# Side-chain replacements in a minibinder against an Aphanomyces astaci protein

The target is a reverse transcriptase zinc-binding domain-containing protein from Aphanomyces astaci.

Target sequence: MDVHLLPIFGDLKFRLQHNALGFLYKYGWRRDSVACVHGCPSRETGGHLFWDCTLAQNVWNPFLTAMAPIYGALTWRTLLYTDAYDPPPVEKKTYQLELFTLIGLVRAIVFRQLWLNRNRVLYKAIPNVDAVTIIAQVSSFLHLKSTQ

Starting binder sequence: MSKKTKKRIKRFIKLYIKLIKKYKKEIKRLKKEKGPDGKKIAELKKKIAANELFLEILKFLEKIAKQ

Predicted starting complex, target first:
């Protein structure tokens, strides 16, 4: 991933890997609940918020569906640690930069939208939105940045 | 981003345009059958929407690669 692309999307991968995001499970001593803000019984951890949550999975589903011809079945590990993605040697040698840049861009977009939505719910008391709304926000954001 | 990388992104864009066209043709074919398979048609429509979304990302990547 080209480093100067990260500020545009605020790729959360680095902060997530370094435990620098304020997930609710860290603040149980001062909150009534550390559960997922979207109504899941699970605690809000990075893995839950960005992957295991039903909302997260519904947001990921169209991206994973479209990416399968190139990447196969993606996992939380391959999304978080792109060096765990091990394509066939021919594809790796020929398309390695493109494959890593593209998966990193998709990850940055989806992580950003999930994190922004979580913060709106938690701190601005805006009602939960469904995955369809979040995906529409991705499209609107991409369109806006494409015209600038 | 290199000139070679830009060309490879364009190849991915062309691939997904072809995939979307293929799915649209299959939907047309299925609609002409007696008792069209509605479940298969709905599945293909979901694939088209997913591929159109991913195509937006590819076109965005192509644009920022020119900067």
């Amino acid at each position: 991933m080209d480093v100067h692309l990260l500020p545009i999307f605020g790729d959360l991968k680095f902060r997530l890997q370094h435990n620098a995001l304020g997930f609710l499970y860290k603040y149980g001593w001062r909150r009534d609940s550390v559960a997922c803000v979207h109504g899941c019984p699970s605690r809000e951890t990075g893995g839950h918020l960005f992957w295991d949550c039903t909302l997260a999975q519904n947001v990921w589903n169209p991206f994973l569906t479209a990416m399968a011809p190139i990447y196969g079945a993606l996992t939380w590990r391959t999304l978080l640690y792109t060096d765990a993605y091990d394509p066939p040697p021919v594809e790796k040698k020929t398309y390695q930069l493109e494959l890593f840049t593209l998966i990193g861009l998709v990850r940055a977009i989806v992580f950003r939208q999930l994190w922004l939505n979580r913060n709106r719910v938690l701190y601005k008391a805006i009602p939960n939105v469904d995955a369809v709304t979040i995906i529409a926000q991705v499209s609107s954001f991409l369109h806006l940045k494409s015209t600038q | 981003m290199s000139k070679k990388t830009k060309k490879r992104i364009k190849r991915f864009i062309k691939l997904y345009i072809k995939l979307i066209k293929k799915y649209k043709k299959e939907i047309k074919r299925l609609k002409k059958e007696k008792g069209p398979d509605g479940k298969k048609i709905a599945e293909l429509k979901k694939k088209i929407a997913a591929n159109e979304l991913f195509l937006e990302i590819l076109k965005f990547l192509e644009k920022i690669a020119k900067q």

All structures and binding effects described here are computed predictions, and none is an experimental measurement.

Step 1. F60E and L61I alter binder helix 2, where F60 lies against target F9, L105, L142 and K145, and L61 against T101, L102 and L105. Set against the parent sequence, here the starting binder, the variant shows far inferior predicted binding. The binder shifts, and E60 hydrogen-bonds to target H143 and S146, but both positions leave L105 and binder R8 loses its salt bridge to target E98. The new bonds apparently do not repay these losses.

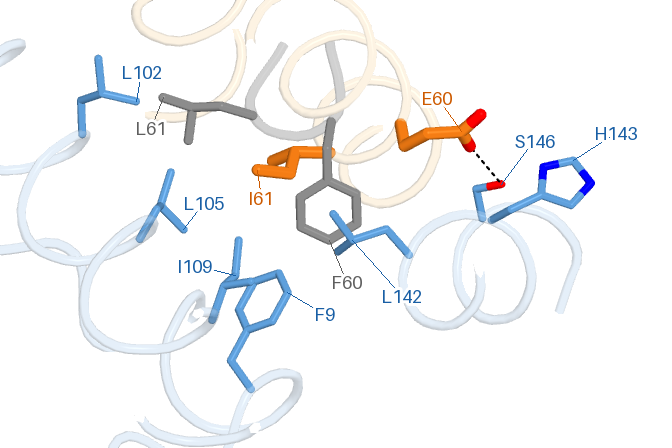
F60E and L61I, with old side chains in gray, new ones in orange, and target residues including F9, L105, L142 and H143 in blue. The close-ups each come from a single predicted structure, whose polar contacts are dashed; a bond that most other predictions lack is treated as absent in the text.

Step 2. F12Y, F54W and F60Y enlarge three aromatic residues: F12 in helix 1 touches target Y95, F54 in helix 2 covers A66, M67, L102 and V106, and F60 contacts L105 and L142. These replacements probably leave the binder holding the target far less tightly. No reliable pose emerges; added bulk and hydroxyl groups may fit these largely nonpolar sites poorly.

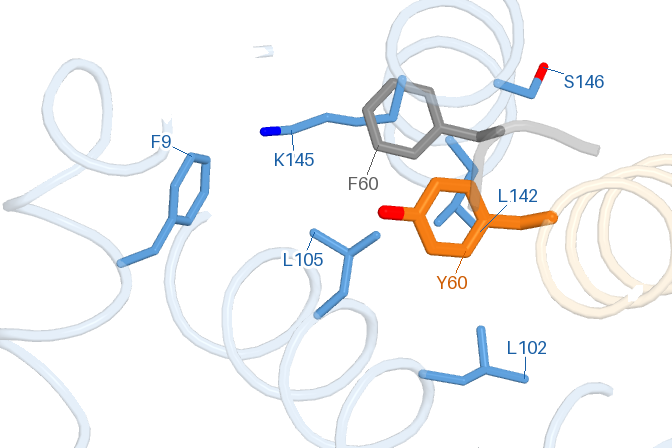
F60Y with target F9, L105, L142 and K145.

Step 3. R11F, I57T and K63E modify the binder. R11 in helix 1 hydrogen-bonds to target Y95; in helix 2, I57 touches target F63, L105, V106 and I109, and K63 bonds to the S146 backbone. Predicted affinity rises, and the variant becomes the parent sequence. F11 now rests on target Y95, T57 keeps only L105, and E63 has no stable partner. Aromatic packing at position 11 could explain the gain, although no replacement is isolated.

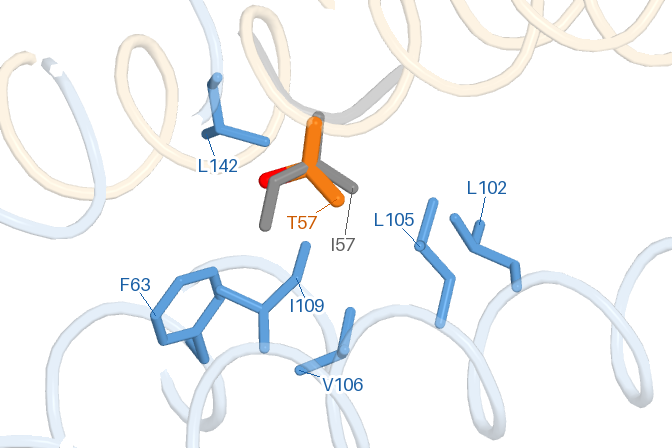
I57T with target F63, L105, V106 and I109.

Step 4. T5N and F12E in helix 1 accompany T57V in helix 2. T5 hydrogen-bonds to target E98, F12 touches I70 and Y95, and T57 touches L105. In the model, the variant performs far worse than the parent sequence. Its placement is uncertain, and putting a charge beside the target's nonpolar I70 is one plausible cause.

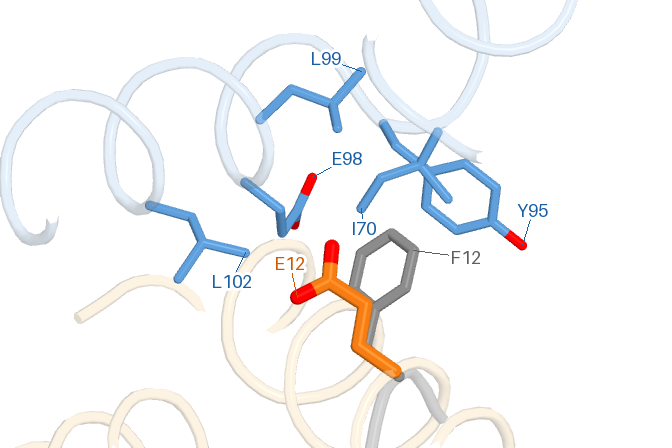
F12E, overlaid on the parent pose, with target I70, Y95, E98 and L102.

Step 5. F60D and E63K alter helix 2, where F60 contacts target L105, F141, L142 and K145, and E63 has no lasting contact. Predicted binding is judged better, and both replacements are carried forward. In a shifted pose, D60 meets target L142, H143 and S146 and hydrogen-bonds to the H143 backbone, while the restored K63 touches S146. Binder R8 trades its salt bridge with target E98 for a hydrogen bond to T101. The short aspartate may suit this polar edge, although the two replacements cannot be separated.

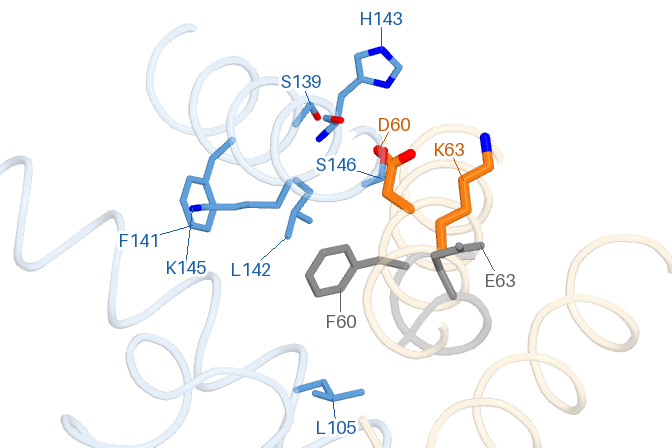
F60D and E63K with target L105, L142, H143 and S146.

Step 6. N51I and D60L replace two polar residues of helix 2: N51 touches target A66, and D60 bonds to the H143 backbone. Computed binding is inferior to that of the parent sequence. I51 still touches target A66 and L60 still meets L142 and H143, but leucine's side chain cannot hydrogen-bond. That loss, with reduced packing by binder L53 and L61, may account for the decline.

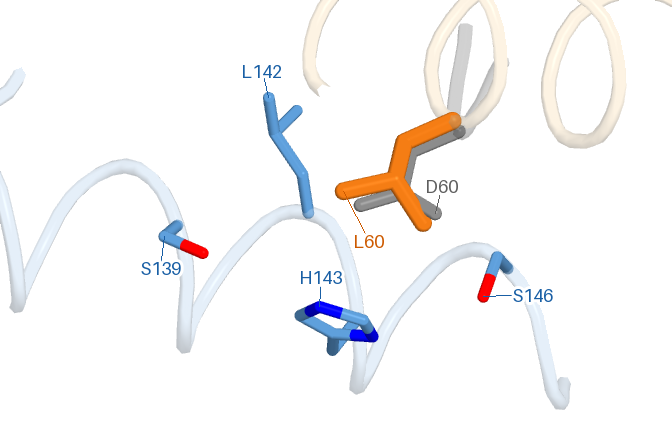
D60L with target S139, L142, H143 and S146.

Step 7. A50G, N51S and D60W change helix 2, where A50 rests on target P62 and T65, N51 on A66, and D60 on L142, H143 and S146. The binder probably holds the target far less tightly. The pose shifts as W60 reaches a nonpolar patch including target L6, F9, L105 and I109, while G50 and S51 only graze the surface. The tryptophan's packing apparently cannot offset the lost H143 bond and the looser, possibly more flexible, helix around position 50.

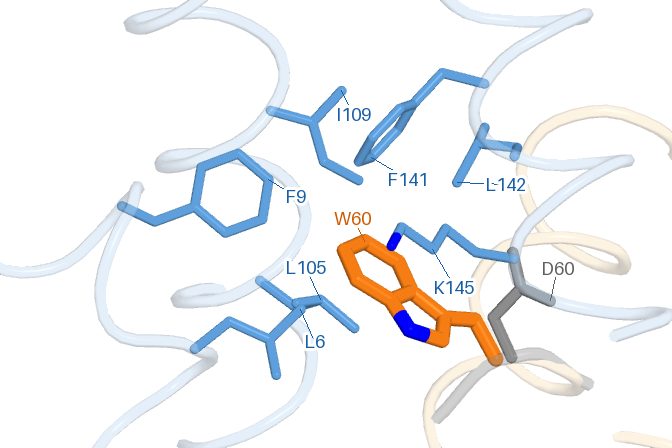
D60W, with the old binder overlaid on the new pose, beside target L6, F9, L105 and F141.

Step 8. T5N, I64F and Q67T modify the binder's two ends. T5 skims target D2, T101 and L105; I64 in helix 2 lies among L5, L6, L142, K145 and S146; terminal Q67 bonds to the backbone of K145, S146 and Q148. Predicted affinity falls sharply, with no dependable pose. A ring may crowd the site at 64, and threonine may lack glutamine's reach.

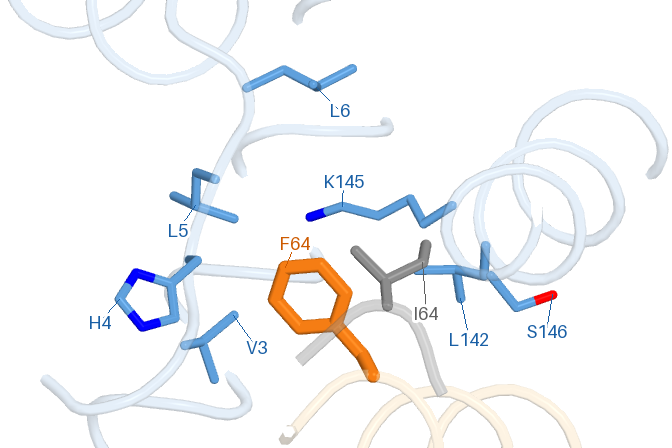
I64F with target L5, L6, L142 and K145.

Step 9. R8H and F11R alter helix 1, where R8 touches target L97 and E98 and bonds to T101, and F11 lies on Y95 and E98. The variant is predicted to perform far worse than the parent sequence. No pose is well defined, but histidine may be too short to substitute at 8, and position 11 gives up its aromatic ring.

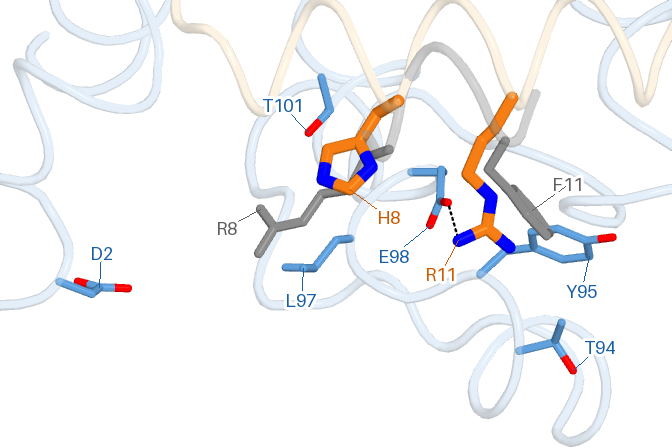
R8H and F11R with target Y95, L97, E98 and T101.

Step 10. Y16F in helix 1 accompanies L58F and K63N in helix 2. Y16 bonds to the backbone of target A66 and touches I70, L58 brushes L102, and K63 meets S146. Modelled binding is judged far worse. The complex is not reliably placed; losing the tyrosine hydroxyl and adding bulk at 58 are both possible causes.

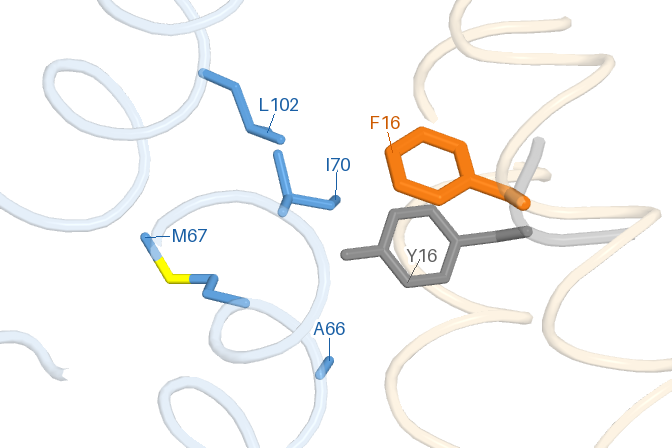
Y16F with target A66, M67 and I70.

Step 11. F11Y, F54I and A65E span both helices. F11 contacts target Y95 and E98, F54 fills the space among F63, A66, M67, L102 and V106, and A65 grazes L5. Against the parent sequence, predicted binding is far inferior. The binder sits differently, Y11 and E65 find no stable partners, and I54 misses target F63 and V106, suggesting that isoleucine underfills this pocket.

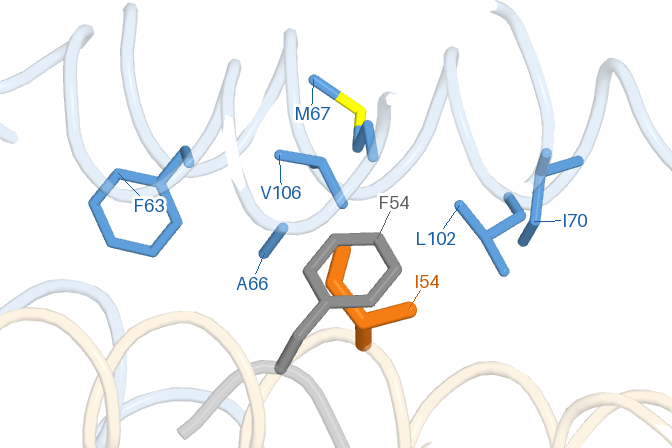
F54I with target F63, M67, L102 and V106.

Step 12. R8A, T57I and I64T remove the helix 1 bond from R8 to target T101 and change two helix 2 residues: T57, now on target L142, and I64, on L5, L6 and their neighbors. Binding is expected to be far less tight. In a shifted pose, A8 touches target Y95 and E98 and I57 adds F63, but T64 keeps only S146, hydrogen-bonding to its backbone. Lost anchoring at both 8 and 64 probably outweighs the additions.

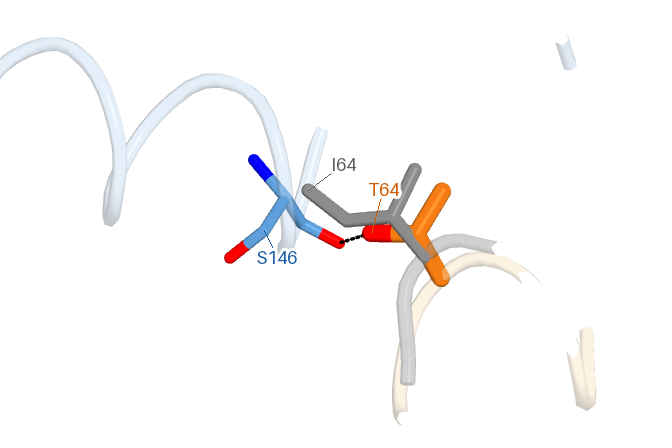
I64T, with the old binder overlaid on the new pose, beside target S146.

Step 13. F11M in helix 1 joins L53Y and L61Y in helix 2. F11 touches target Y95 and E98, L53 touches P62 and I135, and L61 touches L105. Computed affinity drops steeply. With no trustworthy pose the cause is unresolved, though the tyrosines may bring hydroxyl groups into nonpolar surroundings.

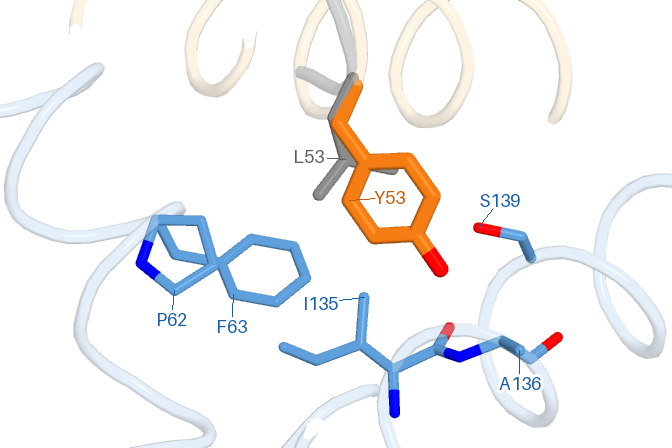
L53Y, overlaid on the parent pose, with target P62, F63 and I135.

Step 14. M1N, L19F and A50F replace the N-terminal M1, on target L5 and L6, helix 1 residue L19, on P69, and helix 2 residue A50, on P62 and T65. The modelled variant performs far worse than the parent sequence. It adopts no convincing pose, perhaps because a ring cannot fit where alanine lies close against the target helix.

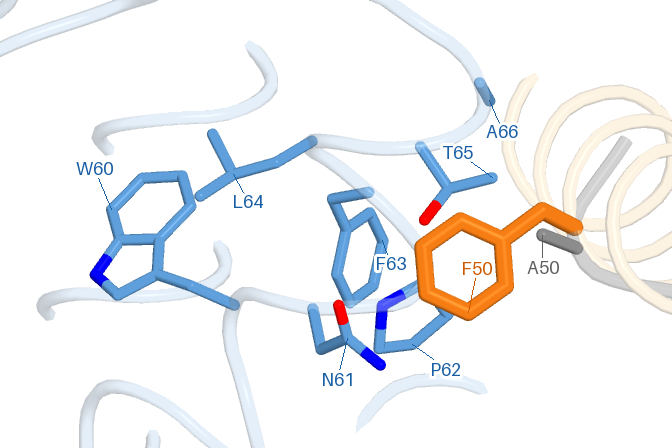
A50F, overlaid on the parent pose, with target P62, T65 and A66.

Step 15. F12D in helix 1 accompanies A50L and L53V in helix 2. F12 sits among target I70, E98, L99 and L102, while A50 and L53 both touch P62. Predicted binding is judged far worse, and the pose is uncertain. Aspartate would plausibly be unfavorable among nonpolar residues and beside the target's acidic E98; leucine may also crowd position 50.

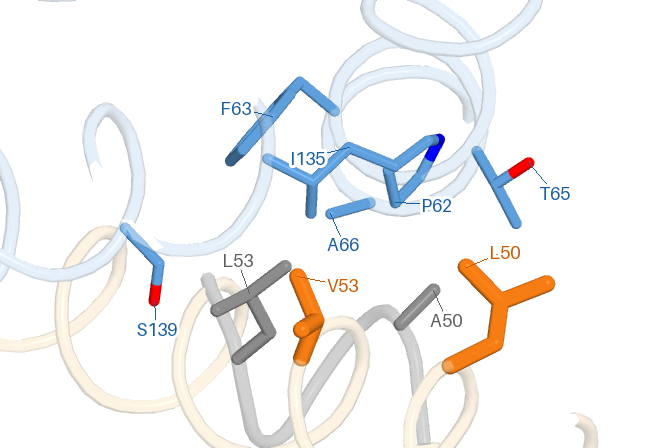
L53V and A50L with target P62, T65 and I135.

Step 16. L53F and A65Y enlarge two helix 2 residues: L53 contacts target P62 and I135, and A65 lightly meets L5. Predicted binding is about indistinguishable from that of the parent sequence, which is retained. F53 adds target F63, while Y65 bonds to the H4 and L6 backbone and touches L6, F9 and L105. Both rings appear to fit, but the contacts do not explain the lack of a gain.

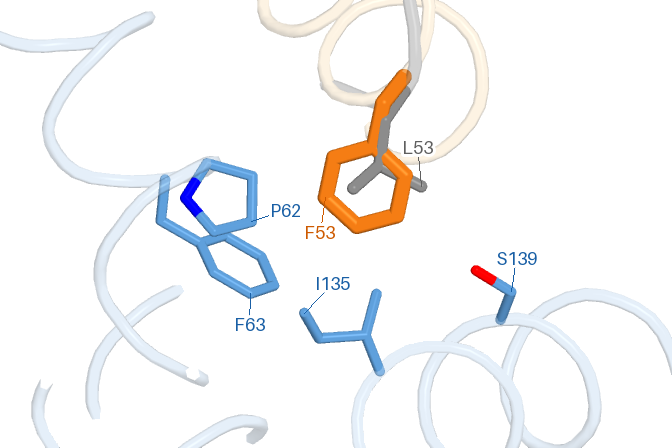
L53F with target P62, F63 and I135.

Step 17. T5N and F12R alter helix 1, where T5 has only glancing contacts and F12 lies among target I70, E98, L99 and L102. The binder probably holds the target less tightly. In a different pose, N5 hydrogen-bonds to target E98 and the Y95 backbone, while R12 touches only P69 and I70. The new bonds seem not to replace the ring's nonpolar packing.

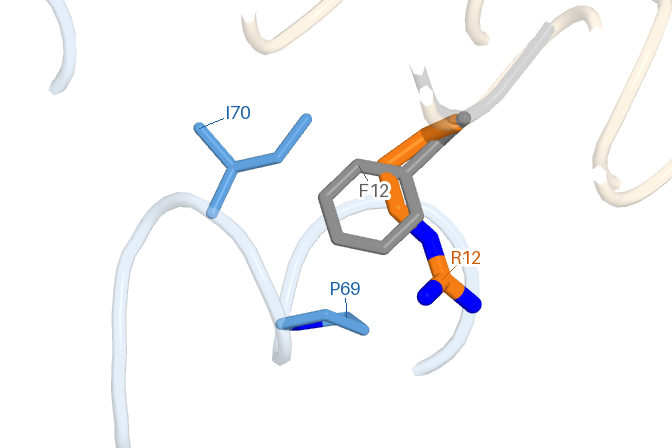
F12R, with the old binder overlaid on the new pose, beside target P69 and I70.

Step 18. F54W and Q67N modify helix 2 and the C-terminus. F54 occupies the pocket lined by target F63, M67, L102 and V106, and Q67 bonds to backbone near S146. Predicted affinity falls markedly, without a reliable pose. Tryptophan may be too large for the pocket, or asparagine too short for those bonds.

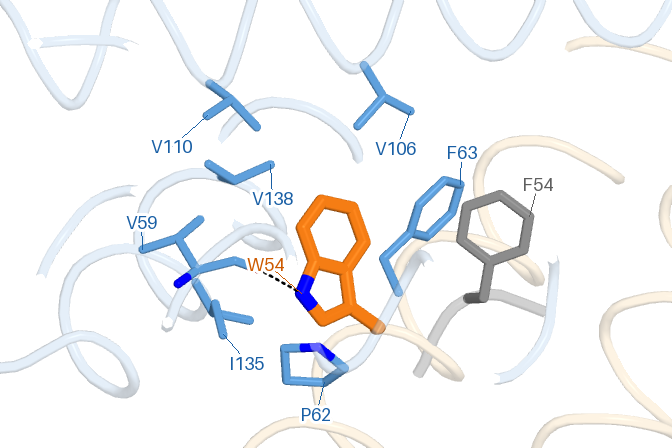
F54W with target P62, F63, V106 and I135.

Step 19. F12M and Y16R in helix 1 accompany I64F in helix 2. F12 and Y16 both touch target I70, Y16 also bonds to the A66 backbone, and I64 contacts L5, L6 and L142. The variant is predicted to perform far worse than the parent sequence. No pose is secure; loss of both helix 1 rings and crowding at 64 could each contribute.

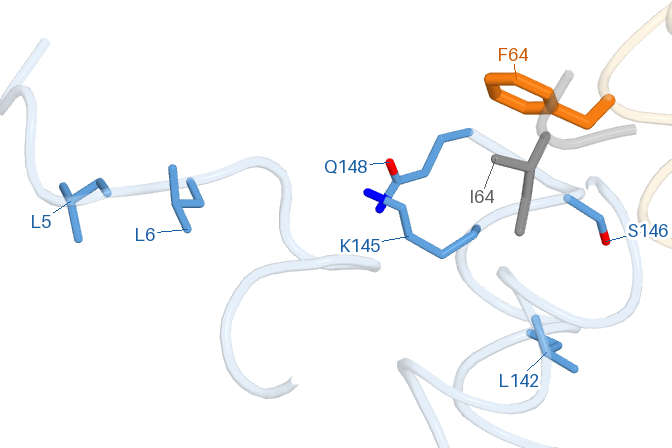
I64F with target L5, L6, L142 and S146.

The best design overall comes from step 5 and differs from the start by R11F, I57T and F60D. Its predicted binding is far better, and its interface is modelled with confidence.

Final binder sequence: MSKKTKKRIKFFIKLYIKLIKKYKKEIKRLKKEKGPDGKKIAELKKKIAANELFLETLKDLEKIAKQ

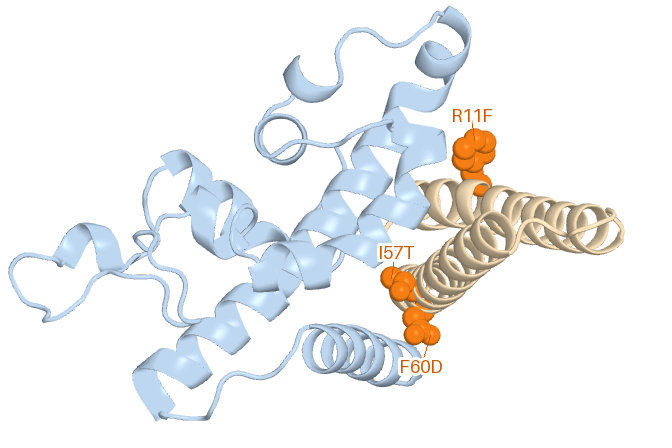
The final complex, with the target in pale blue, the binder in pale orange, and side chains that differ from the start as orange spheres.

Because every step combines replacements, individual preferences remain inferences. The predictions favor a nonpolar center, with binder F54 in the pocket formed by target F63, M67, L102 and V106, and binder F12 against target I70, L99 and L102. Around it, they favor an aromatic F11 on target Y95, a small A50 against P62, leucine or possibly phenylalanine at 53, a compact T57 by L142, L61 on L105, and an aliphatic I64 near L5 and L6. At the edges, they favor side chains able to hydrogen-bond: binder R8 to target T101, Y16 to the A66 backbone, D60 to the H143 backbone, and Q67 to the backbone near the target's C-terminus.

The predictions disfavor variants that put a charge at binder position 12, resize 54, enlarge 50, put a ring or polar group at 64, or shorten 8 or 67. Extra contact alone, as with tryptophan at 60 or tyrosine at 65, does not ensure better predicted binding.